Scientist: Our starting design is a 65-residue minibinder against a 4-oxalocrotonate tautomerase-like domain-containing protein from Photorhabdus.

The target is: MPIIEYLSLEPAPPEAFLKTICDRIQVILQLAPNHVWSFWHPIDPACFFKPDWETASASAPLVKIRCKSTYSNQAVQDIITCVANGIVEVFGVNRDEIYIVVDRVHPDHLFVRGQLWSQ

The starting binder is: NKLSPGEKARRDAELRPQIIALFKENGLSPEYSAYALRVAEDAGNYETALELVRIVVRNQREAQQ

Computed backbone of the complex, before any changes:
């Protein structure tokens, strides 16, 4: 169950952006609907240091993803590419402006569906 | 050149059966086929949906090795 967090200057994501990206990832991973979650985190202008956000008219959100360690490297790369392509499509930014990092969640470090995940 | 709305609609209509064919040819679940088509329809973007399905097909073929 991937979780995607977006850090951005914008107070809200473009309409349908969060759902659109989650849907695409669920198609790629053949997951049921509502198995990929995402959250938009607007950043106070006084609370960041990222010079390209100060000079660009269209700024890409910074992306942090958490997913289970059992996903293959290919699956992780497919998720990253899907998010990057979606950001280019919606924000009209250069791919060079996009930063995406994935952290893997180990067994017994996730509580979900009422129990610890032990796989 | 950018596609007019009419040209886009025609292109989408051509792409939809290609997506269906890829799912059928590769034995992909009818449930996920229906979901992928709904995602394309909701977003108005069958070109992206076809590319996503190609990723699924590639990954399935590689897993069968």
């Amino acid at each position: 169950m991937p979780i995607i967090e977006y850090l951005s200057l914008e107070p809200a994501p473009p309409e349908a952006f969060l759902k659109t990206i989650c849907d695409r990832i669920q198609v790629i991973l053949q997951l049921a609907p509502n198995h990929v979650w995402s959250f938009w985190h607007p950043i106070d202008p006084a609370c960041f240091f990222k010079p390209d956000w100060e000079t660009a008219s269209a700024s890409a959100p910074l992306v942090k993803i958490r997913c289970k360690s059992t996903y293959s490297n290919q699956a992780v790369q497919d998720i990253i590419t899907c998010v990057a392509n979606g950001i280019v499509e919606v924000f009209g930014v250069n791919r060079d402006e996009i930063y995406i990092v994935v952290d893997r969640v180990h067994p017994d470090h996730l509580f979900v569906r009422g129990q610890l995940w032990s796989q | 050149n950018k596609l007019s709305p009419g040209e886009k609609a025609r292109r989408d209509a051509e792409l939809r059966p290609q997506i269906i064919a890829l799912f059928k040819e590769n034995g992909l679940s009818p449930e996920y086929s229906a979901y992928a088509l709904r995602v394309a329809e909701d977003a108005g973007n069958y070109e992206t949906a076809l590319e996503l399905v190609r990723i699924v097909v590639r990954n399935q073929r590689e897993a069968q090795q």

How does it sit?

Colleague: Binder helices 2 and 3 lie against the target. From helix 2, Y32 touches target Q30, A36 and V39 meet target V27, and Y35 hydrogen-bonds to target D23 and Q26. From helix 3, L52, I55 and V56 gather around target I28, while R58 and N59 engage target D78. These structures and all effects on binding are computed, with no experimental test.

Scientist: Taking that as the parent sequence, what happens in a round with L52Y and I55R together, that is, L52->Y and I55->R?

Colleague: Predicted affinity decreases sharply. Binder L52 rests against target R24, V27 and I28, and I55 against target I28 and D78, but the variant has no reliable placement. Bulk and charge may disrupt this largely nonpolar patch, though the mutations' effects can't be separated here.

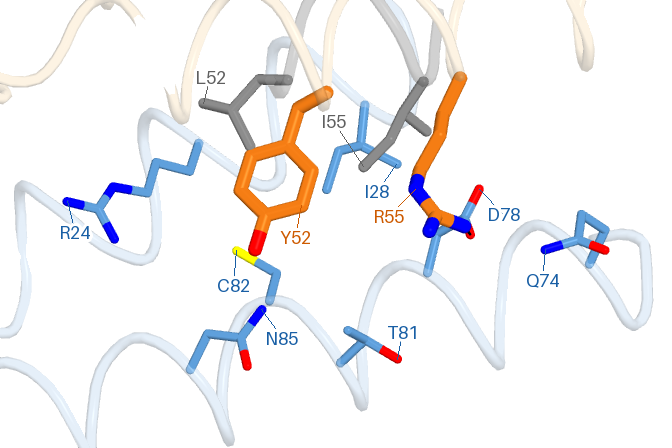
L52->Y and I55->R near target R24, I28 and D78, with old side chains gray, new ones orange and target residues blue. Each close-up shows one of several predicted models, with close polar atoms joined by dashes; a bond that most other predictions lack is treated as absent in the text.

Scientist: What about L28->Y with R58->S?

Colleague: The pair is predicted to weaken binding. Binder L28, in a loop, only grazes target Q30, while R58 forms a salt bridge with target D78. Serine cannot supply that charge, a plausible cost, but the new contacts are uncertain and the tyrosine could also contribute.

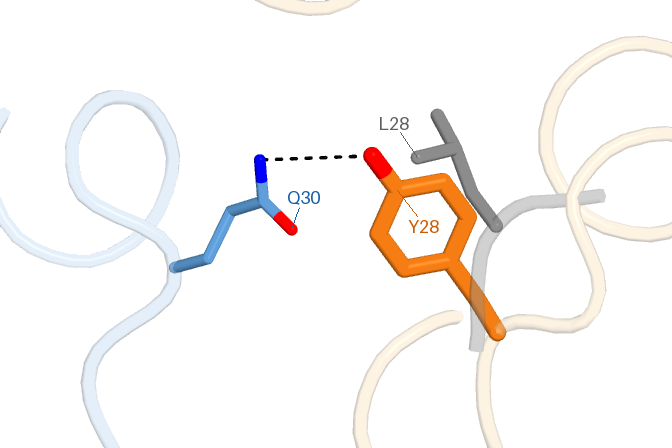
L28->Y beside target Q30.

Scientist: And Y35->I?

Colleague: That is a poorer predicted binder. Besides its hydrogen bonds, binder Y35 lays its ring against target Q26, V27 and P33. The variant's position is unresolved, but isoleucine has neither the hydroxyl nor the broad ring, so it probably fills neither role.

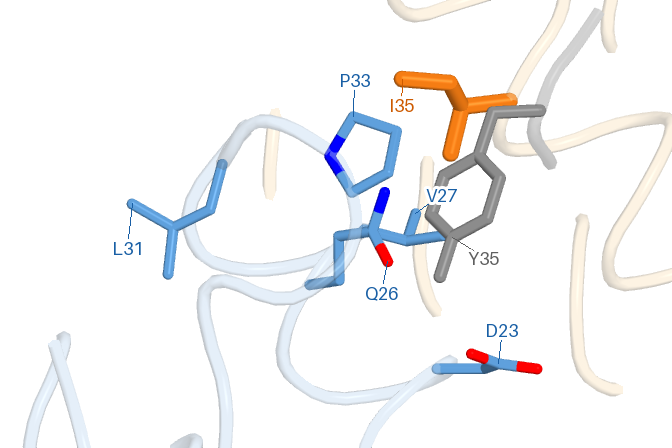
Y35->I among target D23, Q26, V27 and P33.

Scientist: How does N45->S fare?

Colleague: Predicted affinity is about the same, so the parent sequence stays. Binder N45, in the loop before helix 3, hydrogen-bonds to target E89, which serine hardly reaches. New hydrogen bonds from the binder's G44 backbone to target E89, and from binder E51 to target N85, may compensate.

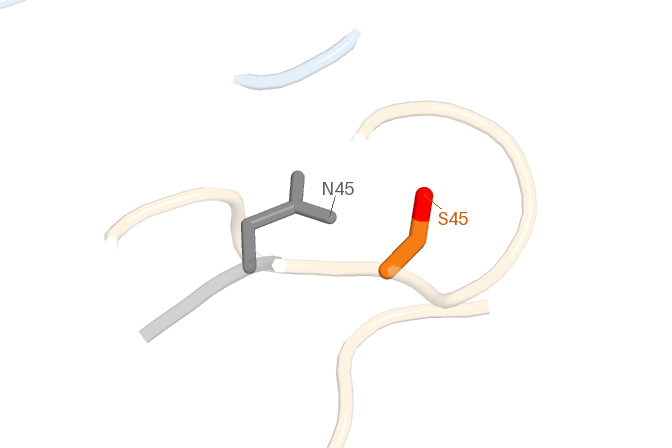
N45->S, with the old binder laid onto the new pose.

Scientist: What does L52->G do?

Colleague: It is predicted to weaken binding greatly. Glycine removes the side chain that meets target R24, V27 and I28, and no dependable arrangement emerges. It probably leaves a hollow in the interface, and its flexibility may also loosen helix 3.

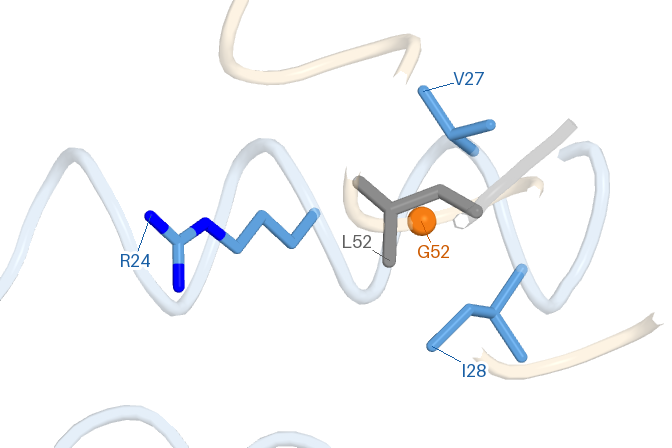
L52->G opposite target R24, V27 and I28.

Scientist: And a round with Y32->I?

Colleague: Predicted affinity is lower. Binder Y32 leans on target Q30, and where isoleucine would sit is unclear. A shorter, branched side chain may fail to cover the surface that the flat ring reaches.

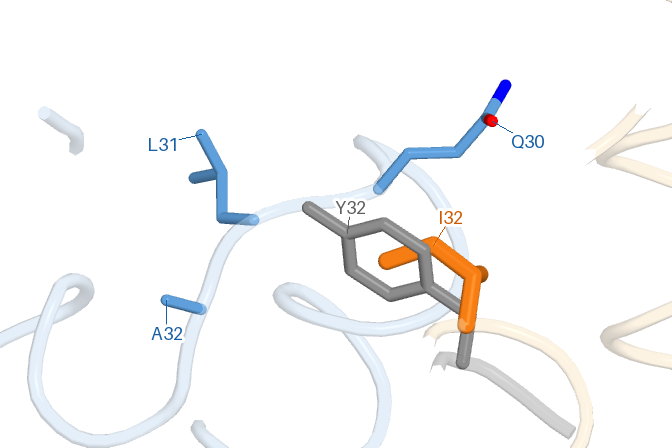
Y32->I near target Q30, L31 and A32.

Scientist: How about L52->R?

Colleague: Predicted affinity decreases steeply. Leucine's contacts with target R24, V27 and I28 give way to no settled fit. Arginine would bring a positive charge against nonpolar side chains and close to the positive R24, both likely unfavorable.

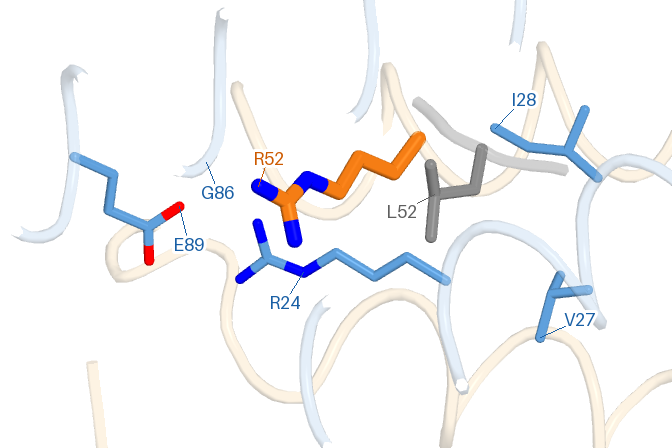
L52->R laid onto the earlier design's pose, near target R24, V27, I28 and E89.

Scientist: What comes of E41->Q with T48->I?

Colleague: Together they make a poorer predicted binder. Binder E41, in helix 2, has no lasting target contact, while T48, in helix 3, touches target R24. Isoleucine may suit that spot less than small, polar threonine, but the variant's contacts are unresolved and neither mutation is isolated.

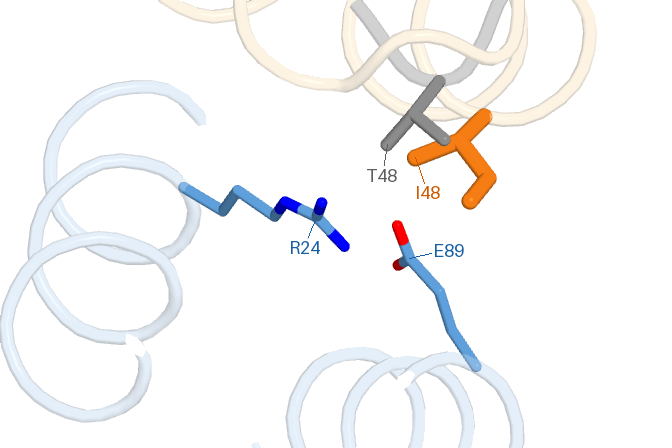
T48->I near target R24 and E89.

Scientist: And A36->V?

Colleague: It is predicted to strengthen binding, and V36 joins the parent sequence. Both alanine and valine touch target V27, and valine's extra methyl groups may fill that nonpolar space more snugly. Some contacts lapse, though: binder V39 leaves target V27, and binder I55 leaves target I28.

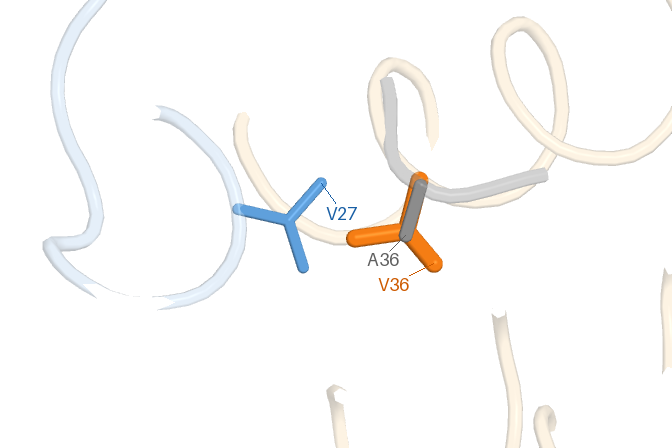
A36->V beside target V27.

Scientist: On that parent sequence, what about L28->E with V39->F?

Colleague: Predicted affinity is much lower. Binder L28 skims target Q30 and V39 sits against target D23, whereas the variant can't be placed with any certainty. Phenylalanine may crowd the helix 2 face, or the new loop charge may be unwelcome; this round can't distinguish them.

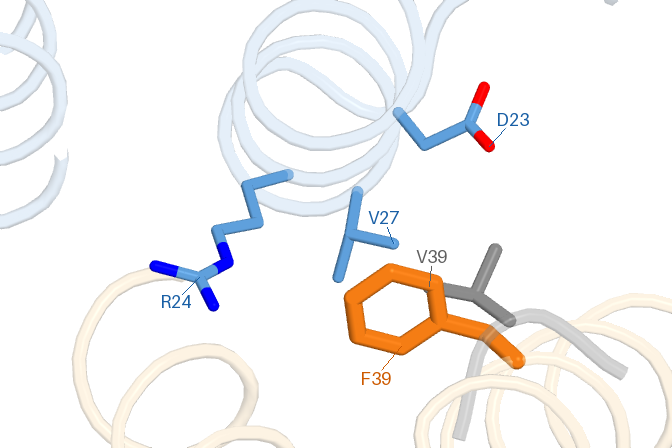
V39->F near target D23, R24 and V27.

Scientist: What does E51->D do?

Colleague: It leaves predicted affinity essentially unchanged and isn't kept. Neither side chain at this helix 3 position holds a steady contact with the target, which may be why shortening it while keeping its charge matters little.

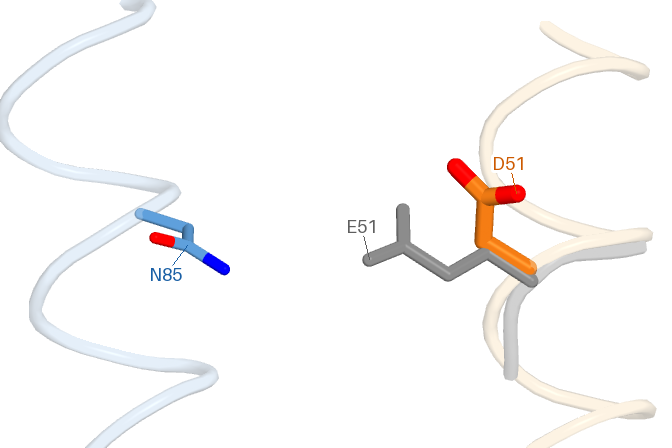
E51->D near target N85.

Scientist: And I55->K?

Colleague: That is a far poorer predicted binder. Binder I55 lies against target D78, so lysine might seem a natural partner, yet no convincing complex results. Binder R58 already pairs with that aspartate, and position 55 may need nonpolar bulk instead. That would also fit the round containing I55->R.

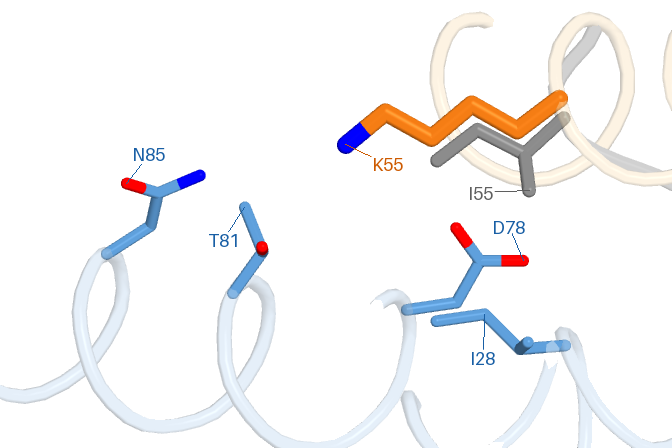
I55->K laid onto the earlier design's pose, near target I28, D78, T81 and N85.

Scientist: How does L52->F fare?

Colleague: It is predicted to weaken binding severely. Leucine's fit against target R24, V27 and I28 has no clear counterpart in the variant. Phenylalanine is also hydrophobic, so shape seems to matter: a rigid ring may not fit where leucine does.

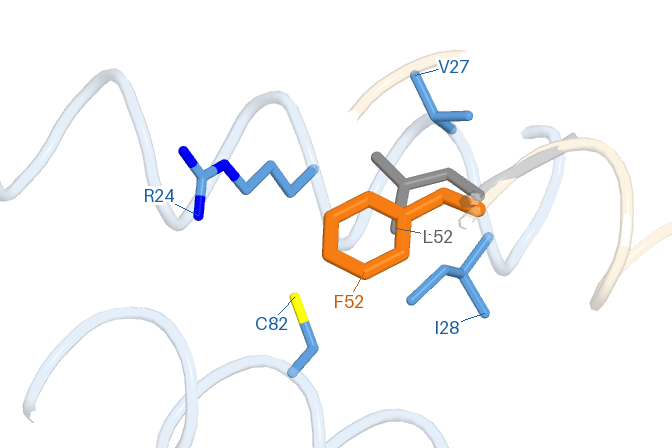
L52->F laid onto the earlier design's pose, near target R24, V27, I28 and C82.

Scientist: What about N45->D with R54->K?

Colleague: Predicted affinity increases, and both enter the parent sequence. Binder N45 by now only brushes target R24 and E89, whereas aspartate forms a salt bridge with R24, despite lying near the like-charged E89. Binder position 54, in helix 3, has no steady target contact before or after. The bridge is a plausible cause, but neither mutation appears alone.

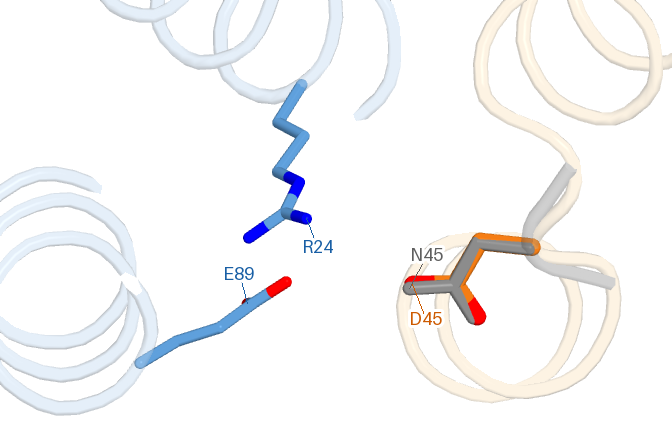
N45->D near target R24 and E89.

Scientist: And F23->M?

Colleague: Predicted affinity is much higher, so M23 is carried forward. This binder position lies in helix 1, and neither side chain keeps contact with the target. Elsewhere, binder D42 gains a salt bridge with target K19. Flexible methionine might let the binder's helices settle differently, but direct contacts don't explain the gain.

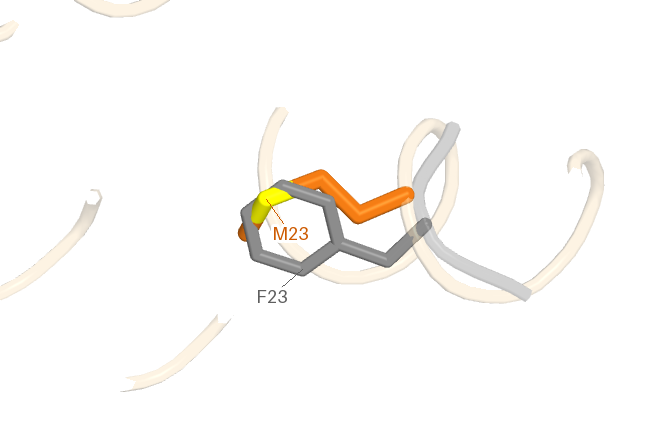
F23->M in the binder, with no target residue close enough to be drawn.

Scientist: What happens with V39->H and L52->F?

Colleague: The combination is a much poorer predicted binder. In the parent sequence, V39 meets target D23 and L52 meets target R24, V27 and I28; the variant's contacts can't be assigned. L52->F alone is very costly in an earlier round, so it may suffice here, leaving histidine's effect unknown.

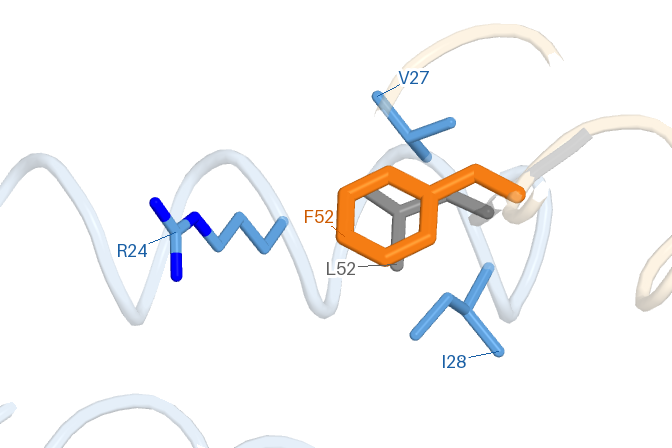
L52->F opposite target R24, V27 and I28.

Scientist: How about T48->W?

Colleague: Predicted affinity decreases greatly. Tryptophan touches target R24, as threonine does, but the salt bridges from binder D45 to target R24 and from binder D42 to target K19 disappear. The large ring may push these charged partners apart.

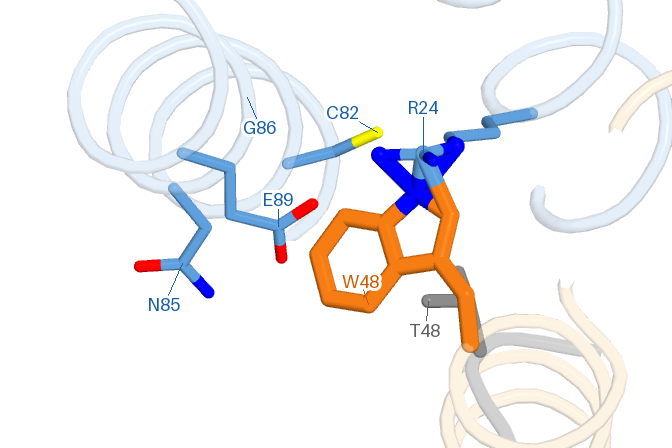
T48->W among target R24, C82, N85 and E89.

Scientist: And Y32->V with V39->A?

Colleague: They are predicted to weaken binding substantially. Binder Y32 now hydrogen-bonds to the backbone of target V27 and rests on V27 and Q30, while binder V39 meets target D23. The variant finds no well-defined position. Both side chains shrink, and valine lacks the hydroxyl, so lost contact at either site could be responsible.

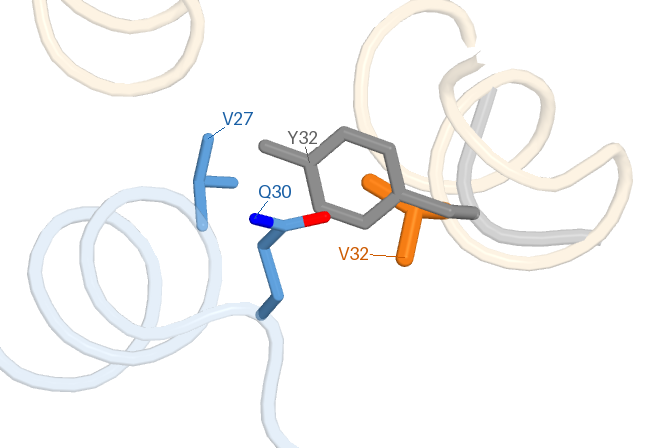
Y32->V near target V27 and Q30.

Scientist: What does L28->N do?

Colleague: Predicted affinity holds about level, and the parent sequence keeps leucine. Asparagine turns a glancing contact with target Q30 into a hydrogen bond, while binder D42 loses its bridge to target K19. These changes may offset each other, or both may matter little.

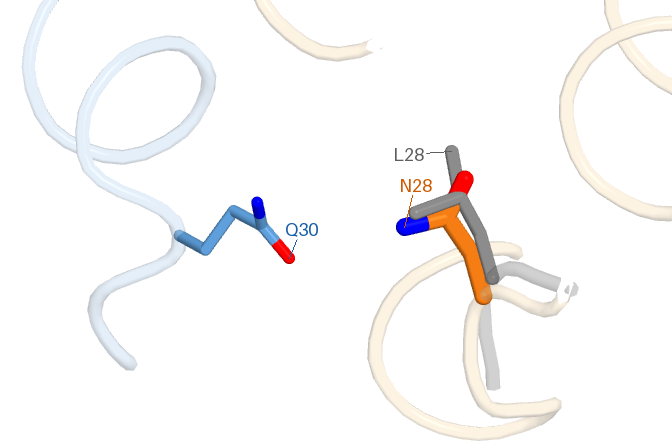
L28->N beside target Q30.

Scientist: Which design comes out best overall?

Colleague: The one carrying F23->M, A36->V, N45->D and R54->K, a far better predicted binder than the start, with a confidently modeled interface.

Its sequence is: NKLSPGEKARRDAELRPQIIALMKENGLSPEYSAYVLRVAEDAGDYETALELVKIVVRNQREAQQ

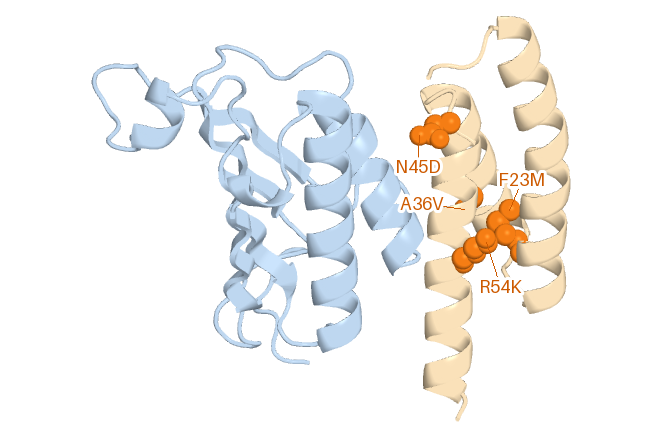
The whole final complex, with the target pale blue, the binder pale orange and side chains that differ from the start as orange spheres.

Scientist: So what does this target want from a binder?

Colleague: The predictions favor closely fitted aliphatic side chains on and around target V27 and I28: leucine at binder position 52, valine at 36, and isoleucine at 55, toward target D78. They also favor tyrosines at binder positions 32 and 35, which combine ring contact with hydrogen bonds.

Around that center, the favored design matches charges, pairing binder D42 with target K19, D45 with target R24, and R58 with target D78, though no bridge's own contribution is isolated. It keeps a small threonine at 48 and valine at 39, the latter only ever varied alongside other mutations. Away from the interface, methionine is strongly favored over phenylalanine at binder position 23.

The predictions argue against glycine, arginine or aromatic rings at binder position 52, positive charge at 55, great bulk at 48, and trading either interface tyrosine for a short, branched side chain.